The target is a histidine kinase from Cardiobacterium hominis.

Target sequence: MRENNQPITANAPSKPPLTLRADPFWLEQTLANLLENAIRAAPEGSTLTFTVAQTRSYTTLSLHNRTAAPIPDYALPRLFERYYTLNRKENSGLGLTLVAETMHRHSGSTTAENHADGLRITLRFPR

Starting binder: MSNKDEFEELVEDLRNDEDLAFANKGKGIIIEFPEDDEDEDDLDYEPLLRILARVLIRIEEELRRRR

This is the structural model for those sequences.
Amino acid sequence: MRENNQPITANAPSKPPLTLRADPFWLEQTLANLLENAIRAAPEGSTLTFTVAQTRSYTTLSLHNRTAAPIPDYALPRLFERYYTLNRKENSGLGLTLVAETMHRHSGSTTAENHADGLRITLRFPR
Amino acid sequence: MSNKDEFEELVEDLRNDEDLAFANKGKGIIIEFPEDDEDEDDLDYEPLLRILARVLIRIEEELRRRR
């Protein structure tokens, strides 16, 4: 049934590129830190969801991972503080701090919220 | 299979919004774009997808080396 039947070409190559004003090296490092944090926190077998949205004023990148338990509301803003970790023994408390610092250098922002039985971290880049 | 072939395959998987399994953990990544958003039709996400692919390959390699 599916023999040679669905070569997927969902991409239209003539679209303008996503507008994101960031140093490519620092963007790559920021995404690596964000993804490493999510992979370490997420339960085995769970799905990570990466969402991209763009308005006239901002580009947002969001990463959602499930967690074993909700993060207390008081801890959400502290996830970006240097050396703050929740039950992490592998010295990963600097990863989200670097994300936040990089975002500030690009005049952007970071937020964290509980969402759908997990954590959603959102990066906002001004256009 | 070369690293370039692995990279291009990962980019294609991200473009198709399919779950990805990392080695050792079986976690997938779903990339969501606004489906009914007119702005999405005006945008090419390809450069971002390629950055994500590089990052994911790097993370997978680091996980394999840690034993």

All structures and changes in binding described here are predictions rather than measurements.

## Trial 1

In the variant with binder mutations K27Y, G28T and E32I, predicted recognition of the target is better. Y27 keeps the hydrogen bond to the backbone of target I39 and now leans on that residue. T28 forms backbone hydrogen bonds with target S46 and L48, while I32 extends the pairing from F50 to V52. Threonine and isoleucine favor strands, which may help the two proteins join edge to edge. This becomes the reference.

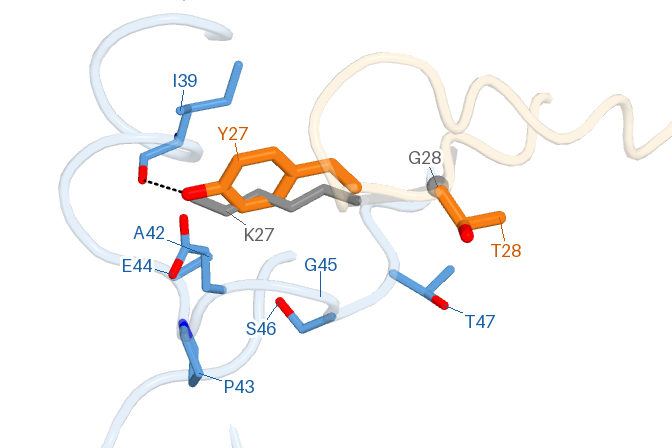
K27Y and G28T near target I39 and S46, with old side chains gray, new ones orange and target residues blue. The close-ups each come from a single predicted structure, whose polar contacts are dashed; a bond that most other predictions lack is treated as absent in the text.

## Trial 2

Our calculations indicate that Y27N, T28A and I59K together disfavor complex formation. N27 loses its hold on target I39, and A28 loses the backbone bonds to S46 and L48. K59 gains a salt bridge with target E36, apparently too little to make up for the loosened strand. The reference stays.

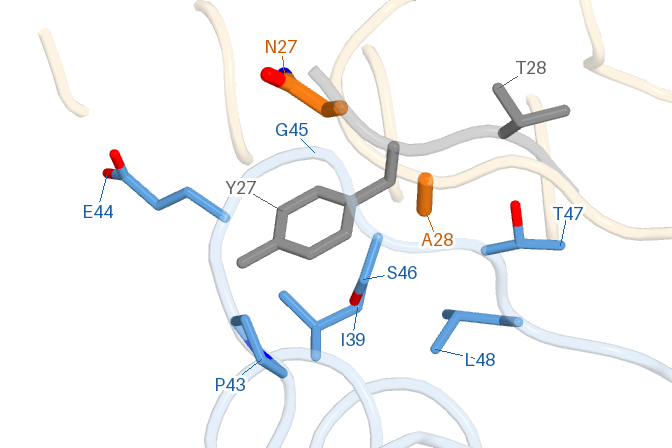
Y27N and T28A near target I39, S46 and L48.

## Trial 3

With D42N and V55A, the binder is likely on par with the reference. N42 still touches target K15. The smaller A55 keeps target L31 and A32 but loses E28 and L35, and binder L56 now reaches L35, perhaps compensating. Neither mutation is kept.

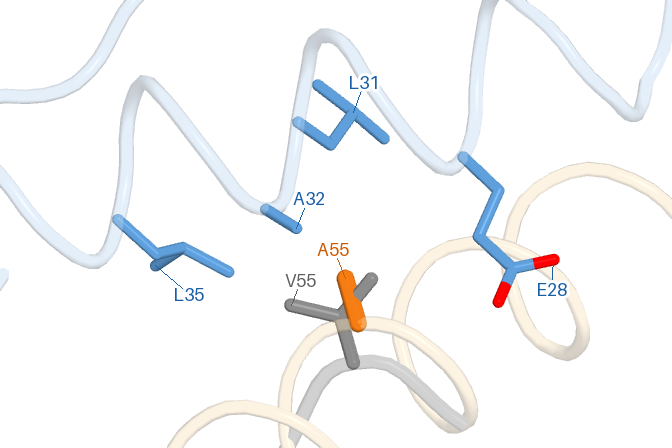
V55A beside target E28, L31, A32 and L35.

## Trial 4

In the Y27D, Y45F variant, predicted recognition is far poorer, and both mutations are dropped. The complex cannot be modelled reliably, so there are no new contacts to read. Phenylalanine removes only a hydroxyl, whereas aspartate puts a charge beside the target's hydrophobic I39 and acidic E44, making Y27D the likelier cause.

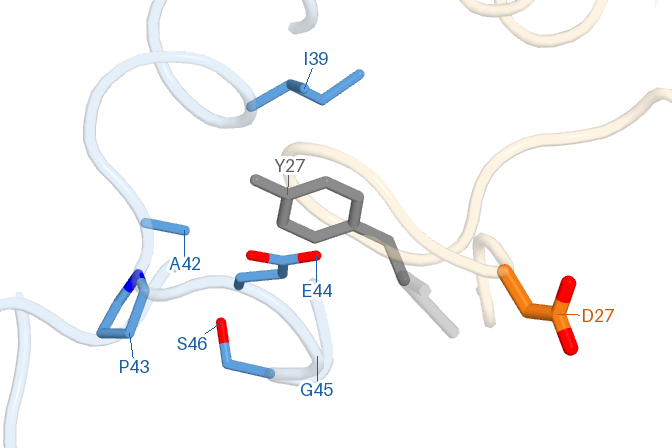
Y27D near target I39 and E44.

## Trial 5

Y45R and P47R are calculated to favor complex formation, and both enter the reference. The arginines only graze the target, R45 giving up the tyrosine's packing against target L18. Nearby, however, binder D44 and L48 engage target L20, and binder F33 meets L18. Removing a proline from the binder's second helix may let this region settle differently.

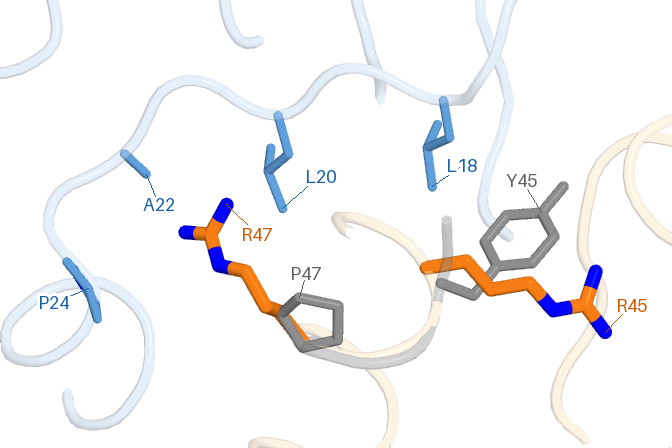
Y45R and P47R near target L18, L20, A22 and P24.

## Trial 6

D36Q and L49I give what is likely a better binder, and both are carried forward. Q36 brushes target residues K15 to L18, where aspartate brushed only K15, and position 49 has no lasting contact either way. Binder L48 gains target V52 while other contacts come and go, so the cause is unclear.

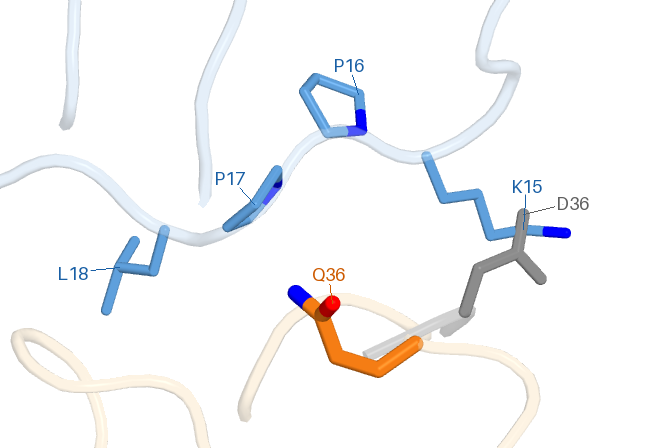
D36Q beside target K15, P16, P17 and L18.

## Trial 7

With I31L, Q36L and R58L, modelled recognition is poorer, so the reference stands. L31 keeps target F50, and L36 gains packing against target L18. But leucine at 58 cannot form the arginine's salt bridge with target E36, and binder D44 and R45 each lose a contact. These losses may outweigh the new hydrophobic contact.

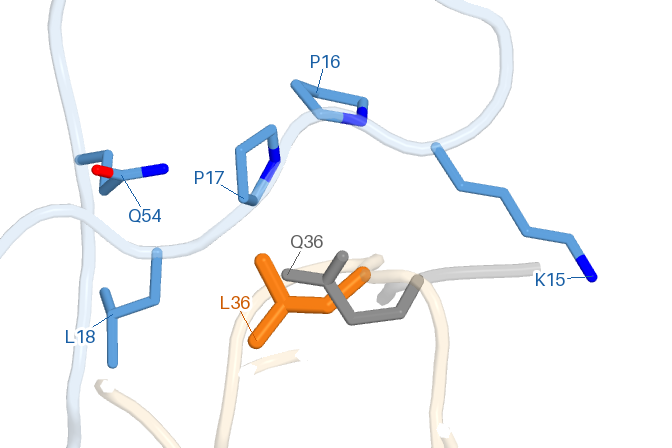
Q36L near target P17 and L18.

## Trial 8

Our calculations find F22Y, I31V and E62D jointly neutral toward complex formation, and none is kept. Position 22 stays clear of the target, V31 still rests on target F50, and D62 leaves a negative charge near target E36. Binder R58 loses its salt bridge here too, so that bridge seems dispensable.

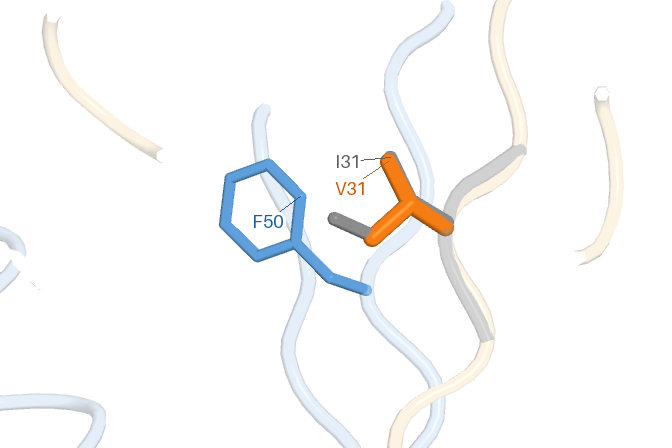
I31V against target F50.

## Trial 9

Y27I with T28S is likely on par with the reference, which is retained. I27 keeps target I39 and trades E44 for L48, while S28 preserves threonine's backbone bonds and its contact with target T47. Position 27 thus seems to need hydrophobic bulk rather than a ring in particular.

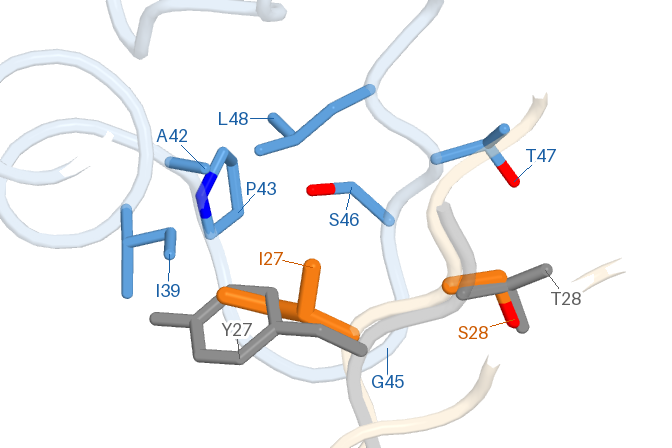
Y27I and T28S near target I39, S46, T47 and L48.

## Trial 10

In the P34D, D44L variant, predicted recognition is far poorer, and it is set aside. D34 exchanges proline's packing on target V52 for a backbone bond. L44 still touches target T19 and L20 but loses the hydrogen bond to the L20 backbone, and binder D42 lets go of target P17 and L18. The binder's hold on this target loop appears to unravel.

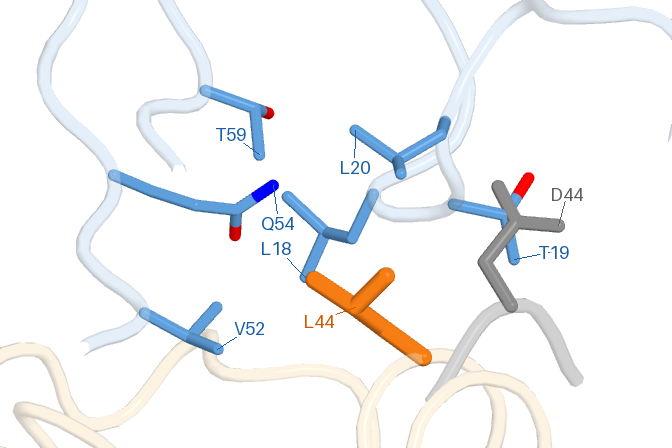
D44L near target L18, T19, L20 and Q54.

## Trial 11

The calculations indicate that G26T and P34Y disfavor complex formation, and neither is adopted. T26 adds a backbone bond with target G45, and Y34 adds one with V52 while lying against T51 and A53. Yet binder Y27, T28 and I32 each lose a contact. Glycine's flexibility or proline's rigidity may matter more than extra bonds at the strand's ends.

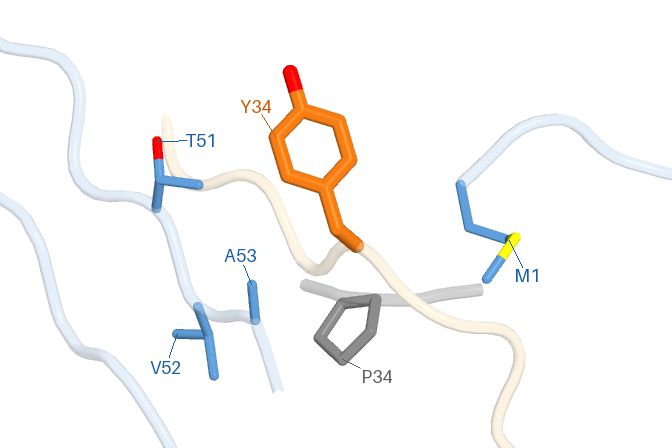
P34Y beside target T51, V52 and A53.

## Trial 12

I31V and L48F likely make a poorer binder, leaving the reference unchanged. V31 keeps target F50, while F48 adds target L31 and L61 to leucine's contacts with L20 and V52. Since I31V was tolerated in trial 8, suspicion falls on the ring, which may crowd this hydrophobic pocket.

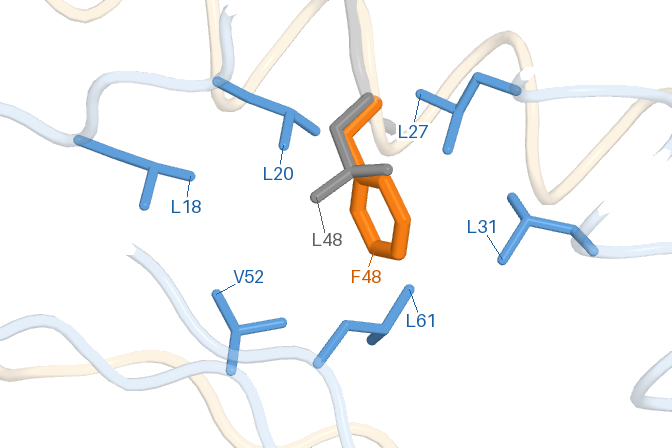
L48F among target L20, L31, V52 and L61.

## Trial 13

With Y27E and L52Y, predicted recognition is far poorer, and both are discarded. Again no dependable placement of the binder emerges. As in trial 4, an acid replaces the tyrosine beside target I39 and E44. A bulky, more polar tyrosine may also fit badly where leucine met target F50, so either mutation could be responsible.

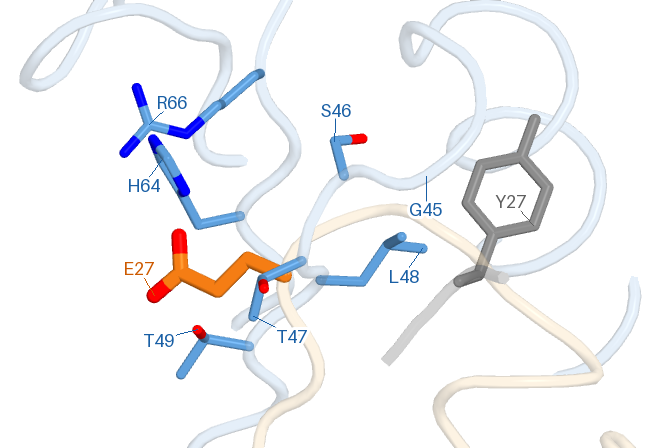
Y27E laid onto the reference's pose, near target G45, S46, T47 and L48.

## Trial 14

I29V and L56T are computed to favor complex formation, and both join the reference. V29 sits against target L48, which isoleucine only skimmed, while position 56 has no stable contact before or after. The smaller valine may seat the strand more snugly, though an indirect effect of T56 is possible.

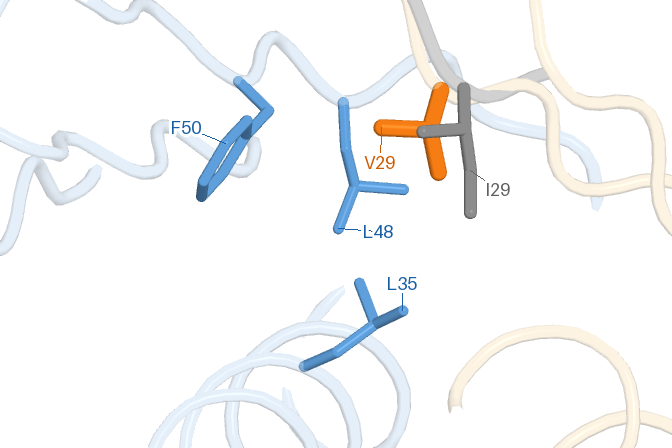
I29V near target L35, L48 and F50.

## Trial 15

E8Q, E38P and L48M likely give a far poorer binder, and the reference holds. Positions 8 and 38 remain off the interface. M48 reaches target L61 but abandons L20 and V52, while binder K25 loses its bonds to target E44 and G45. Flexible methionine may fill the pocket less well than branched leucine.

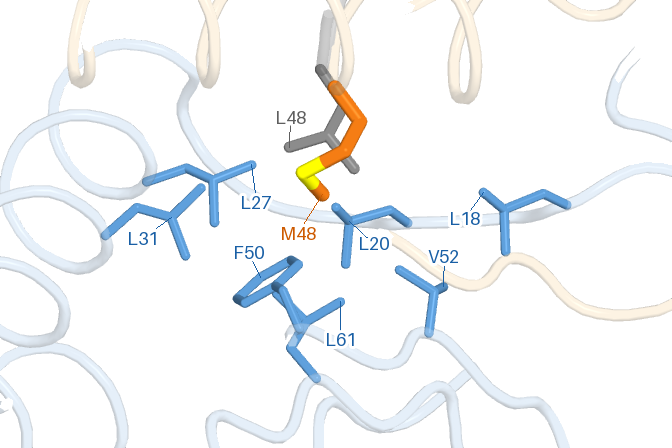
L48M among target L20, V52 and L61.

## Trial 16

In the L48M, I59V variant, modelled recognition is far poorer, and neither mutation is kept. V59 retains target L35 and E36 and adds A32, while M48 again swaps L20 and V52 for L61. The same losses at binder K25 and D44 appear in this trial and the previous one, pointing to their shared L48M.

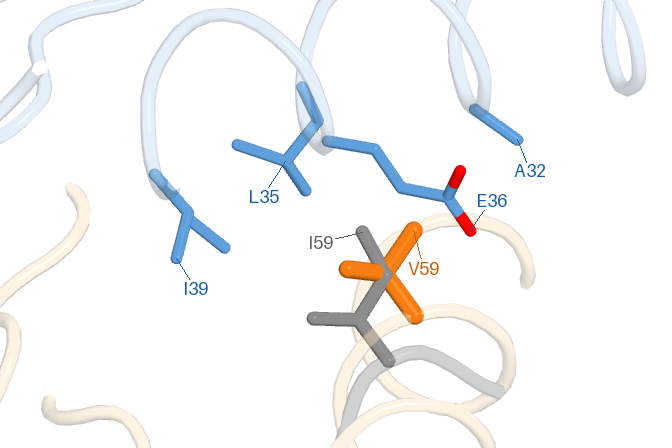
I59V beside target A32, L35 and E36.

## Trial 17

Our calculations indicate that P34V and D42N strongly disfavor complex formation, so both are dropped. V34 trades packing on target V52 for a backbone bond and contact with A53. N42 keeps the hydrogen bond to target L18 but no longer nestles against it or P17. D42N was tolerated in trial 3, but position 42 touched only target K15 then, so either mutation may contribute.

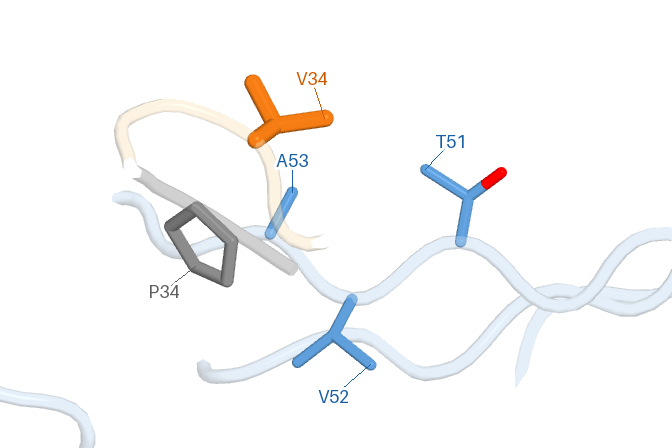
P34V beside target T51, V52 and A53.

## What the target wants

The best design comes from trial 14 and is predicted to bind far better than the start, with a confidently modelled interface. It carries K27Y, G28T, I29V, E32I, D36Q, Y45R, P47R, L49I and L56T.

Final binder: MSNKDEFEELVEDLRNDEDLAFANKGYTVIIIFPEQDEDEDDLDRERLIRILARVTIRIEEELRRRR

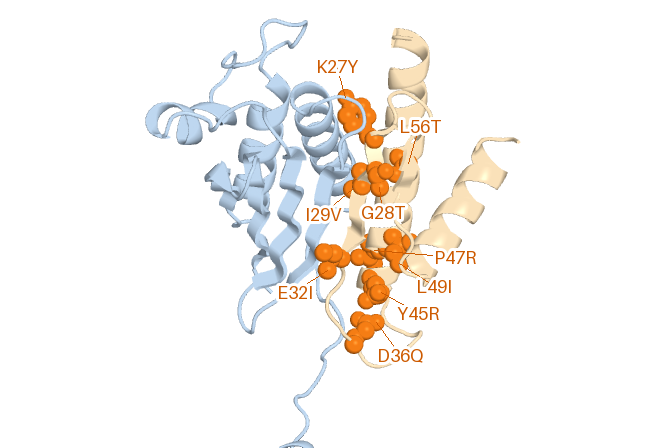
The final complex, with the target pale blue, the binder pale orange and changed side chains as orange spheres.

The predictions favor a binder strand, residues 27 to 32, paired backbone to backbone with target S46 to V52. They favor tyrosine or isoleucine at 27 to cover target I39, threonine or serine at 28, and branched hydrophobic residues from 29 to 32. After the strand, they favor P34, with D42 and D44 hydrogen bonding to the backbone of target L18 and L20.

On the binder's second helix, the models prefer leucine at 48, against target L20 and V52. Binder I51, L52, V55 and I59 continue the hydrophobic face, with room for alanine at 55, while R54 and R58 pair with target E28 and E36.

The changes to avoid are acids or asparagine at 27, methionine or phenylalanine at 48, and replacement of P34. Each was tested alongside other mutations, so these are inferences from recurring patterns. Additional contacts alone do not ensure better predicted binding.